Designing a helical minibinder for a Kitasatospora tail assembly chaperone

The chemical problem at this site is to cover a largely hydrophobic, helical surface while accommodating the charged and polar groups scattered around it. The target is a tail assembly chaperone from Kitasatospora cheerisanensis KCTC 2395, possibly a single domain of it, and the binder has 66 residues in two helices. All structures and binding outcomes here are computed, not measured.

Target sequence: MTNTPVSLAGLMQEAEQTYTGLPIELRAGGTATLLNPVMLDDETREHAVELMAALDAADGTSIGDQVDAVRTALVSVADDQDAVHEEIRDWPVPALLLVLQHYMKAVQLGEASSSSS

Starting binder: SFREFREEQIESFSRHAEQFQEVYERMEEDDEPSEEELEEAQELLGAAQSDFRNFFRHQFDEYLSQ

A model of the two together, with the target as the first chain:
């Protein structure tokens, strides 16, 4: 009987397959991932929560301020924040909302990703 | 339940985002968007942002409660 030792890398690969995020192709090359909230570390997760609260506080402000808050929220869940910031800085608002929609659909707890139905 | 809440938030976000896109397309066809169009767009964007915030927060709450 062979038992493969548990490793952080192996466990992270299993977690990434379970708690899926949304990969984004970058015009500068490569990909970045908008991470499932479960995959965020505690510090990044606390930051994202604070930014979401700031989104709520910006309610009723200018459209430009709200769009900037959407971009900030997308960056806050990215595994490569600088890369995502550079990629989406010139996206029109409809594209930002569509990527959020795809993100929400891609973010699943493991049971949905395992069913493939 | 969590699954029903998640689906409701995604549906609500999708509806607001689709309605925003319709307003946005009309605004792009006009040289100057009307005040009604700007107000509608702002309201729809705010609603979509609220849907996303509620979705995001609920993902954490559900995960922590398991």
């Amino acid at each position: 009987m062979t038992n493969t030792p548990v490793s952080l890398a192996g466990l992270m690969q299993e977690a990434e397959q379970t708690y899926t995020g949304l990969p984004i192709e970058l015009r500068a090359g490569g990909t970045a991932t908008l991470l499932n909230p479960v995959m965020l570390d505690d510090e990044t997760r606390e930051h994202a929560v604070e930014l979401m609260a700031a989104l709520d506080a910006a309610d009723g402000t200018s459209i430009g301020d709200q769009v900037d808050a959407v971009r900030t929220a997308l960056v806050s869940v990215a595994d490569d924040q600088d890369a995502v910031h550079e990629e989406i800085r010139d996206w029109p608002v409809p594209a930002l909302l569509l990527v959020l929609q795809h993100y929400m659909k891609a973010v699943q707890l493991g049971e949905a990703s395992s069913s493939s139905s | 339940s969590f699954r029903e809440f998640r689906e409701e938030q995604i549906e609500s976000f999708s509806r607001h985002a689709e309605q925003f896109q319709e307003v946005y397309e009309r605004m792009e066809e006009d040289d100057e968007p009307s005040e009604e169009e700007l107000e509608e767009a702002q309201e729809l964007l705010g609603a979509a942002q609220s849907d996303f915030r509620n979705f995001f927060r609920h993902q954490f709450d559900e995960y922590l409660s398991q």

Each mutant is built on and compared with the template, the best design so far. Replacements are in the binder, and their contact partners belong to the target.

1. Predicted affinity after Arg3Leu, Arg6Leu, Phe13Met and Leu45Val stands far below the template's. In helix 1, Leu6 loses arginine's hydrogen bonds to the target backbone, while Met13 keeps phenylalanine's partners. In helix 2, the shorter Val45 no longer reaches target Leu97. Poorer packing may contribute, but no replacement is isolated.

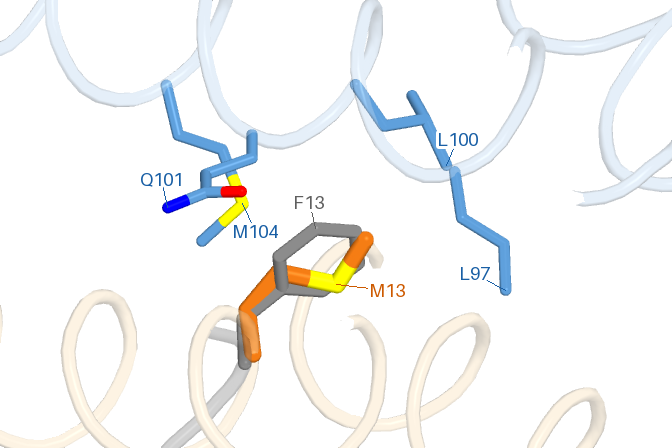
Phe13Met beside target Leu97, Leu100, Gln101 and Met104, with the old side chain gray, the new orange and the target blue. These views use one predicted model apiece and draw its polar contacts as dashes; a bond that most other predictions lack is treated as absent in the text.

2. The mutant with Gln49Arg, Phe52Gln, Phe60Thr and Tyr63Phe has similar modelled affinity, so the template stays. Arg49 adds a salt bridge to target Asp56, and Phe63 reaches Tyr19. However, Gln52 gives up target Ala73 and Tyr103, and Thr60 loses Pro37 and Val49. These helix 2 gains and losses may cancel.

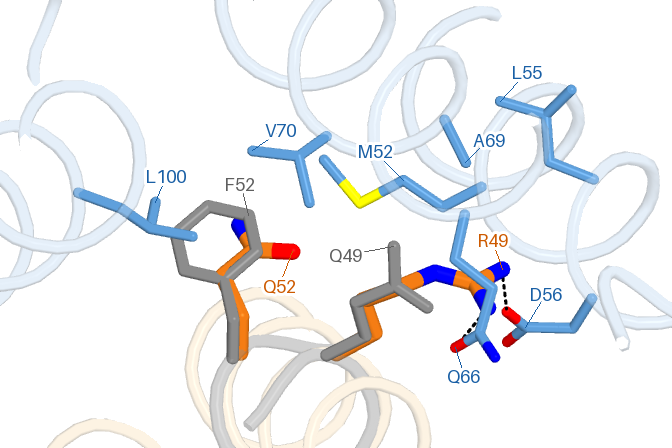
Gln49Arg and Phe52Gln with target Met52, Asp56, Gln66 and Leu100.

3. With Gln49Leu, Arg53Lys, Phe56Trp and Phe60Leu, the predicted interaction benefits, and this mutant becomes the template. Trp56 occupies the hydrophobic pocket around target Pro37, Ala48, Met52 and Val77, adding a hydrogen bond to Tyr103 that phenylalanine cannot make. Leu49 trades a polar contact for target Leu55, Lys53 preserves the Asp56 salt bridge, and Leu60 retains Pro37 and Arg45. The indole is a plausible contributor, though all four change together.

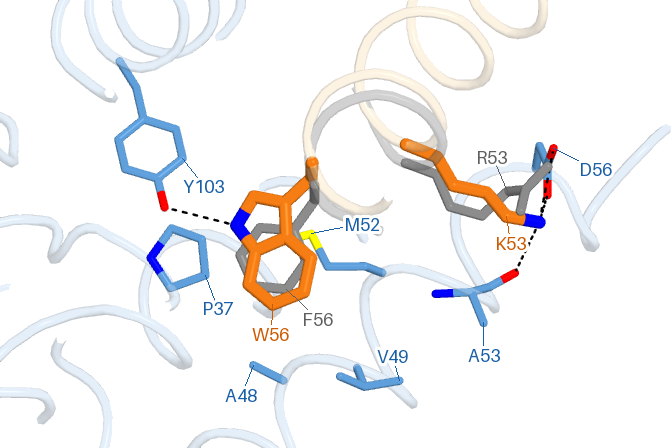
Phe56Trp and Arg53Lys with target Pro37, Met52, Asp56 and Tyr103.

4. Affinity after Arg3Gln, Phe20Ile, Lys53Leu and Leu60Trp is predicted to fall below the template's. Leu53 cannot pair with target Asp56, and Ile20 loses Ile63 and Val93. Trp60 reaches target Val49 as binder Trp56 loses it, suggesting that the rings compete for space.

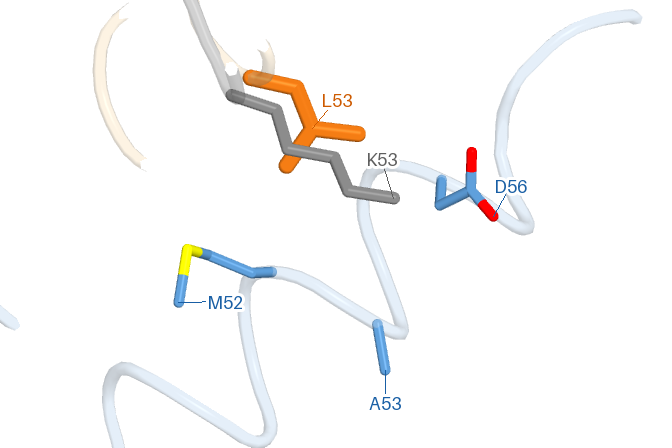
Lys53Leu beside target Met52, Ala53 and Asp56.

5. For Phe13Ile, Leu49Phe, Phe52Met and Lys53Met, computed affinity is much lower. The salt bridge disappears again, Ile13 loses target Gln101, and Met52 loses Leu55 and Tyr103, although Phe49 adds Ala69. Since glutamine at binder position 52 was tolerated in mutant 2, losing that ring is not a sufficient explanation.

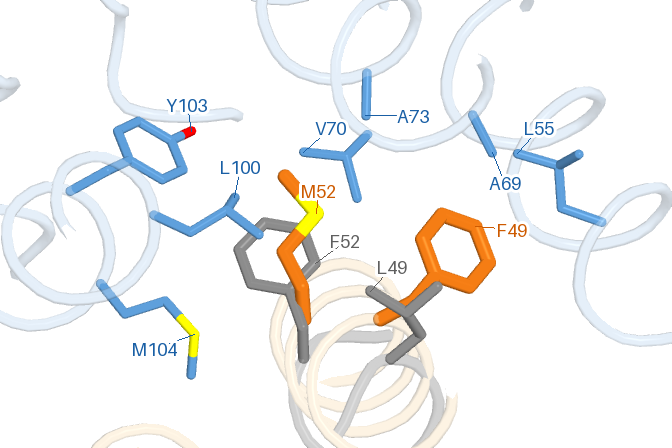
Phe52Met and Leu49Phe with target Leu55, Val70, Tyr103 and Met104.

6. With Ala41Ser, Leu45Pro, Gln59Asn and Glu62Ala, the modelled interaction suffers badly. Pro45 loses target Gln66 and probably distorts helix 2, since proline lacks a backbone NH. The shorter Asn59 lets go of target Val107, Ala62 leaves Leu109, and binder Trp56 loses its hydrogen bond.

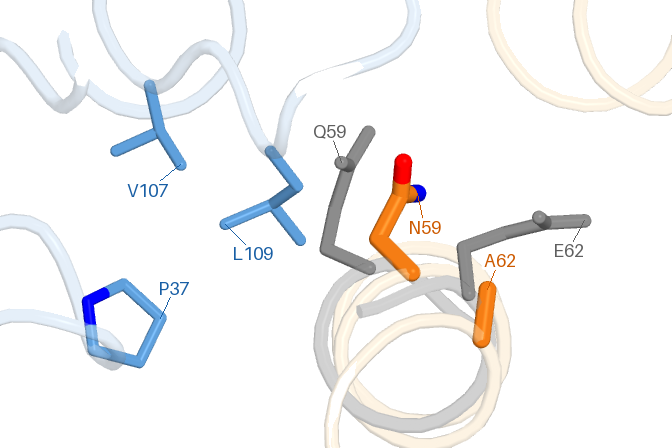
Gln59Asn and Glu62Ala near target Pro37, Val107 and Leu109.

7. Predicted affinity after Ser50Asn, Leu60Arg, Glu62Gly and Tyr63Gly stands below the template's. Arg60 puts a positive charge beside target Arg45, a likely repulsion. The glycines give up contacts with target Leu109, Tyr19 and Val38 and may fray the helix end, while Asn50 only grazes Asp56.

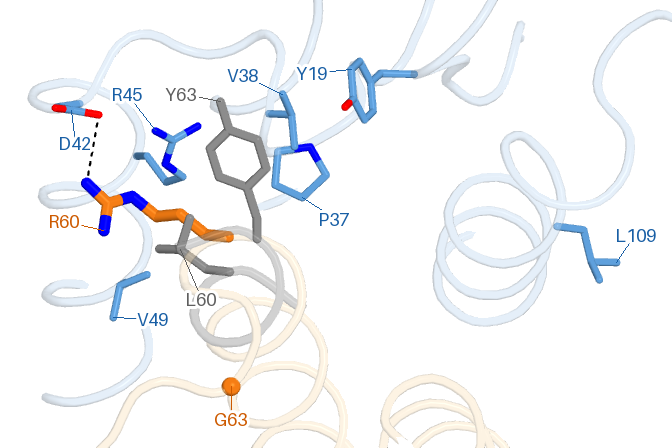
Leu60Arg and Tyr63Gly near target Tyr19, Val38 and Arg45.

8. The Gln9Lys, Asn54Asp, Arg57Leu and Glu62Asp mutant has about the same computed affinity and is not kept. Leu57 finds target Val49 and Met52, where arginine had no stable partner, while Asp62 withdraws from Leu109. Lys9 and Asp54 remain peripheral. The added hydrophobic contact brings no net gain in this combination.

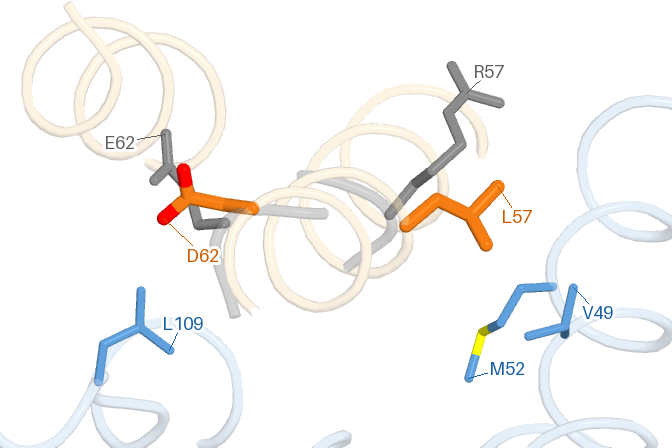
Arg57Leu and Glu62Asp with target Val49, Met52 and Leu109.

9. With Arg6Gly, Ser14Ile, Arg57Leu and Gln59Tyr, the predicted interaction benefits, and all four enter the template. Tyr59 lies against target Pro37 and Val107 and hydrogen bonds to Asn36. Leu57 covers target Val49, Met52 and Ala53, and Ile14 swaps a hydrogen bond to Gln101 for packing. Gly6 surrenders arginine's hydrogen bonds, so these appear dispensable. Broader nonpolar coverage probably helps, though no single replacement can take the credit.

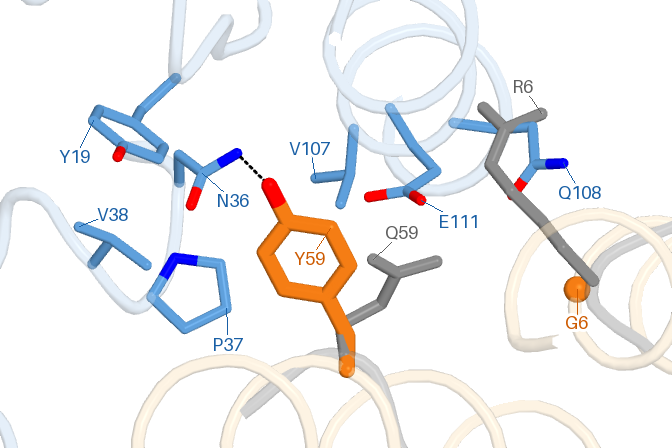
Gln59Tyr and Arg6Gly near target Asn36, Pro37, Val107 and Gln108.

10. Modelled affinity after Arg3Asp, Glu7Leu, Gln42Leu and Tyr59His stands level with that of the template, which is retained. His59 loses target Asn36, and Asp3 brings like charge near Glu111. Leu7 meets target Gln108, while Leu42 exchanges hydrogen bonds for contact with Ser62 and Ile63. The new packing may offset the polar losses.

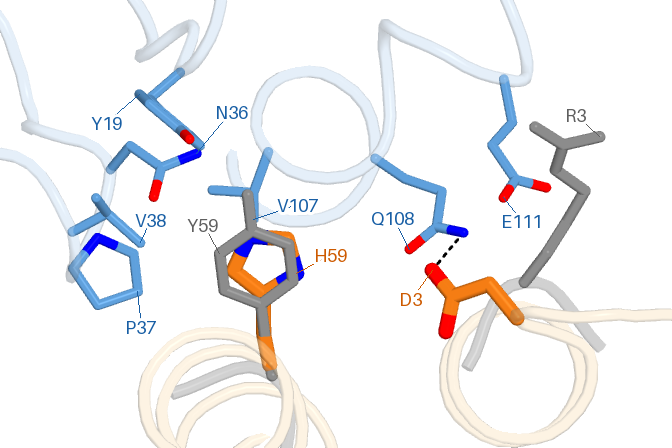
Tyr59His and Arg3Asp near target Asn36, Val107 and Glu111.

11. For Phe20Met, Tyr24Trp, Leu45Gln and Trp56Leu, predicted affinity is far lower. Leu56 holds only target Met52 and Val77, with no hydrogen bond to Tyr103, and probably leaves the pocket underfilled. Met20 loses target Ile63 and Val93, Gln45 brings a polar group against those same residues, and Trp24 finds no partner.

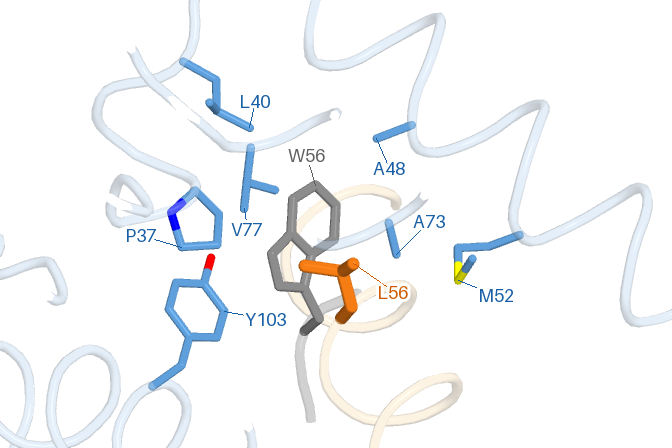
Trp56Leu amid target Pro37, Met52, Val77 and Tyr103.

12. With Glu18Ala, Asp31Gly, Phe55Trp and Tyr63Gln, the computed interaction is essentially unaffected, and the template stays. Trp55 adds target Tyr103 and a hydrogen bond to Gln108, while Gln63 keeps Val38 but loses Tyr19, perhaps an even trade. Binder positions 18 and 31 are away from the interface.

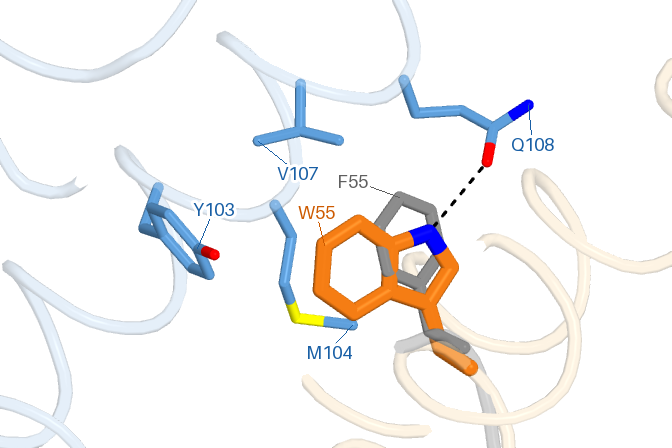
Phe55Trp beside target Tyr103, Met104, Val107 and Gln108.

13. Affinity after Arg3Met, Ile14Tyr, Ala41Phe and Leu49Met is predicted to stand below the template's. Met3 spreads over target Gln108, Glu111 and Ala112, Tyr14 keeps Gln101, Phe41 meets Ile63, and Met49 adds Gln66. Binder Ser50 loses its hydrogen bond to target Asp56, but the contacts do not clearly explain the decline.

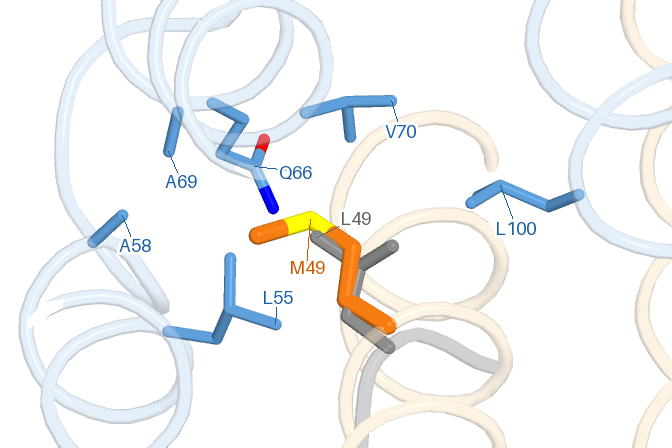
Leu49Met near target Leu55, Gln66 and Val70.

14. The Ile10Thr, Gln42Ser, Leu45Val and Leu60Tyr mutant has much lower modelled affinity. Thr10 hydrogen bonds to target Gln108 but abandons Met104 and Lys105, and Tyr60 exchanges Pro37 for Val49. Ser42 keeps its hydrogen bonding. Val45 still touches target Gln66, so any cost there may come from valine's weaker preference for helices.

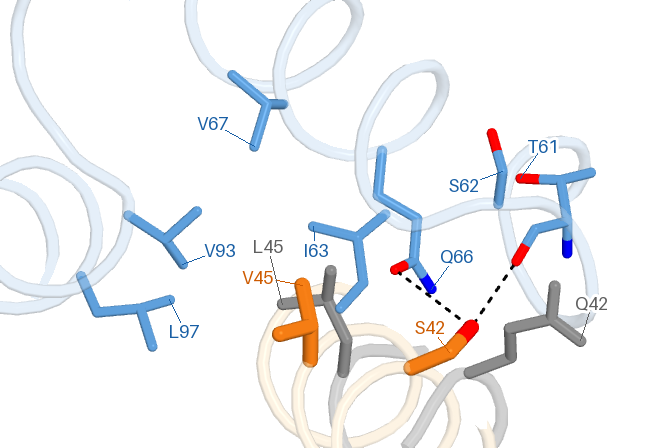
Gln42Ser and Leu45Val near target Thr61, Ile63 and Gln66.

15. With Ile14Thr, Gln21Thr, Leu49Ala and Phe55Trp, the predicted interaction barely changes, and the template is kept. Thr14 hydrogen bonds to target Gln101, and Trp55 again engages Tyr103 and Gln108. Ala49 loses target Val70 and Thr21 loses Leu97, which binder Ala17 and Leu45 now reach, possibly compensating.

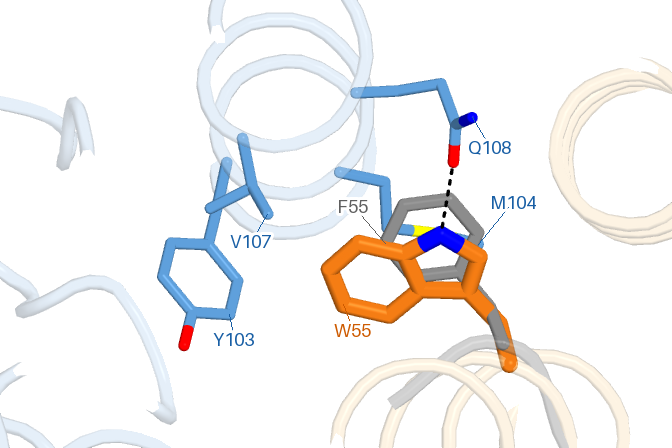
Phe55Trp with target Tyr103, Met104, Val107 and Gln108.

16. Computed affinity after Phe20Met, Leu45Asn, Lys53Pro and Leu60Pro stands far below the template's. Pro53 removes the salt bridge, Pro60 loses target Pro37 and Arg45, and together they probably disrupt helix 2. Met20 again keeps only target Leu97, while Asn45 gains a hydrogen bond to Gln66.

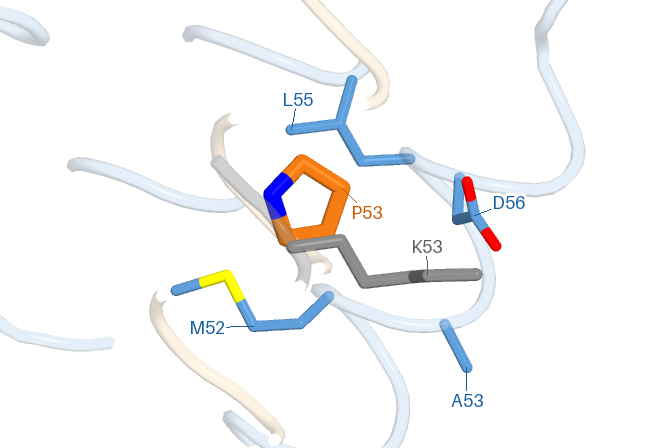
Lys53Pro beside target Met52, Leu55 and Asp56.

The best design is mutant 9, which carries Arg6Gly, Ser14Ile, Gln49Leu, Arg53Lys, Phe56Trp, Arg57Leu, Gln59Tyr and Phe60Leu. It is predicted to bind far better than the starting design, with a confidently modelled interface.

Final binder: SFREFGEEQIESFIRHAEQFQEVYERMEEDDEPSEEELEEAQELLGAALSDFKNFWLHYLDEYLSQ

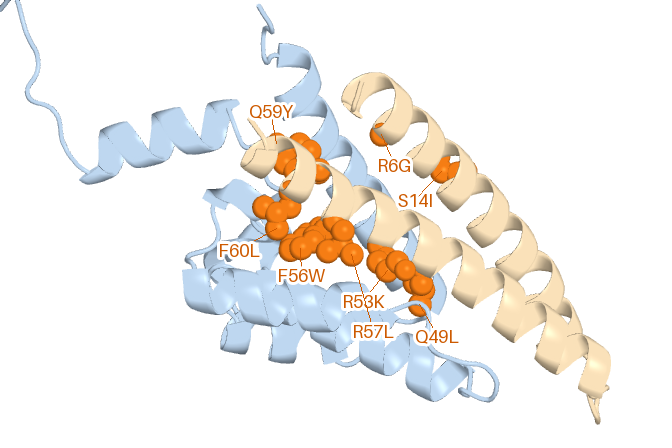
The final complex, with the target pale blue, the binder pale orange and side chains that differ from the start as orange spheres.

The predictions favor a hydrophobic binder face with a few well-placed polar groups, although every preference is inferred from combined replacements. On helix 2, they favor Trp56 in the pocket by target Tyr103, a positive side chain at 53 facing target Asp56, and leucine at 45, where every replacement accompanies a large predicted loss. The best design surrounds these with leucines at 49, 57 and 60, phenylalanines at 52 and 55, and Tyr59 reaching target Asn36. On helix 1, the predictions favor Ile10, Phe13 and Phe20 along the target surface from Val93 to Lys105.

Binder positions 42, 55, 59 and 63 appear more tolerant of well-matched alternatives. The predictions argue against prolines or glycines in helix 2, a smaller side chain at 56, an uncharged one at 53, and tryptophan, tyrosine or arginine at 60, next to target Arg45.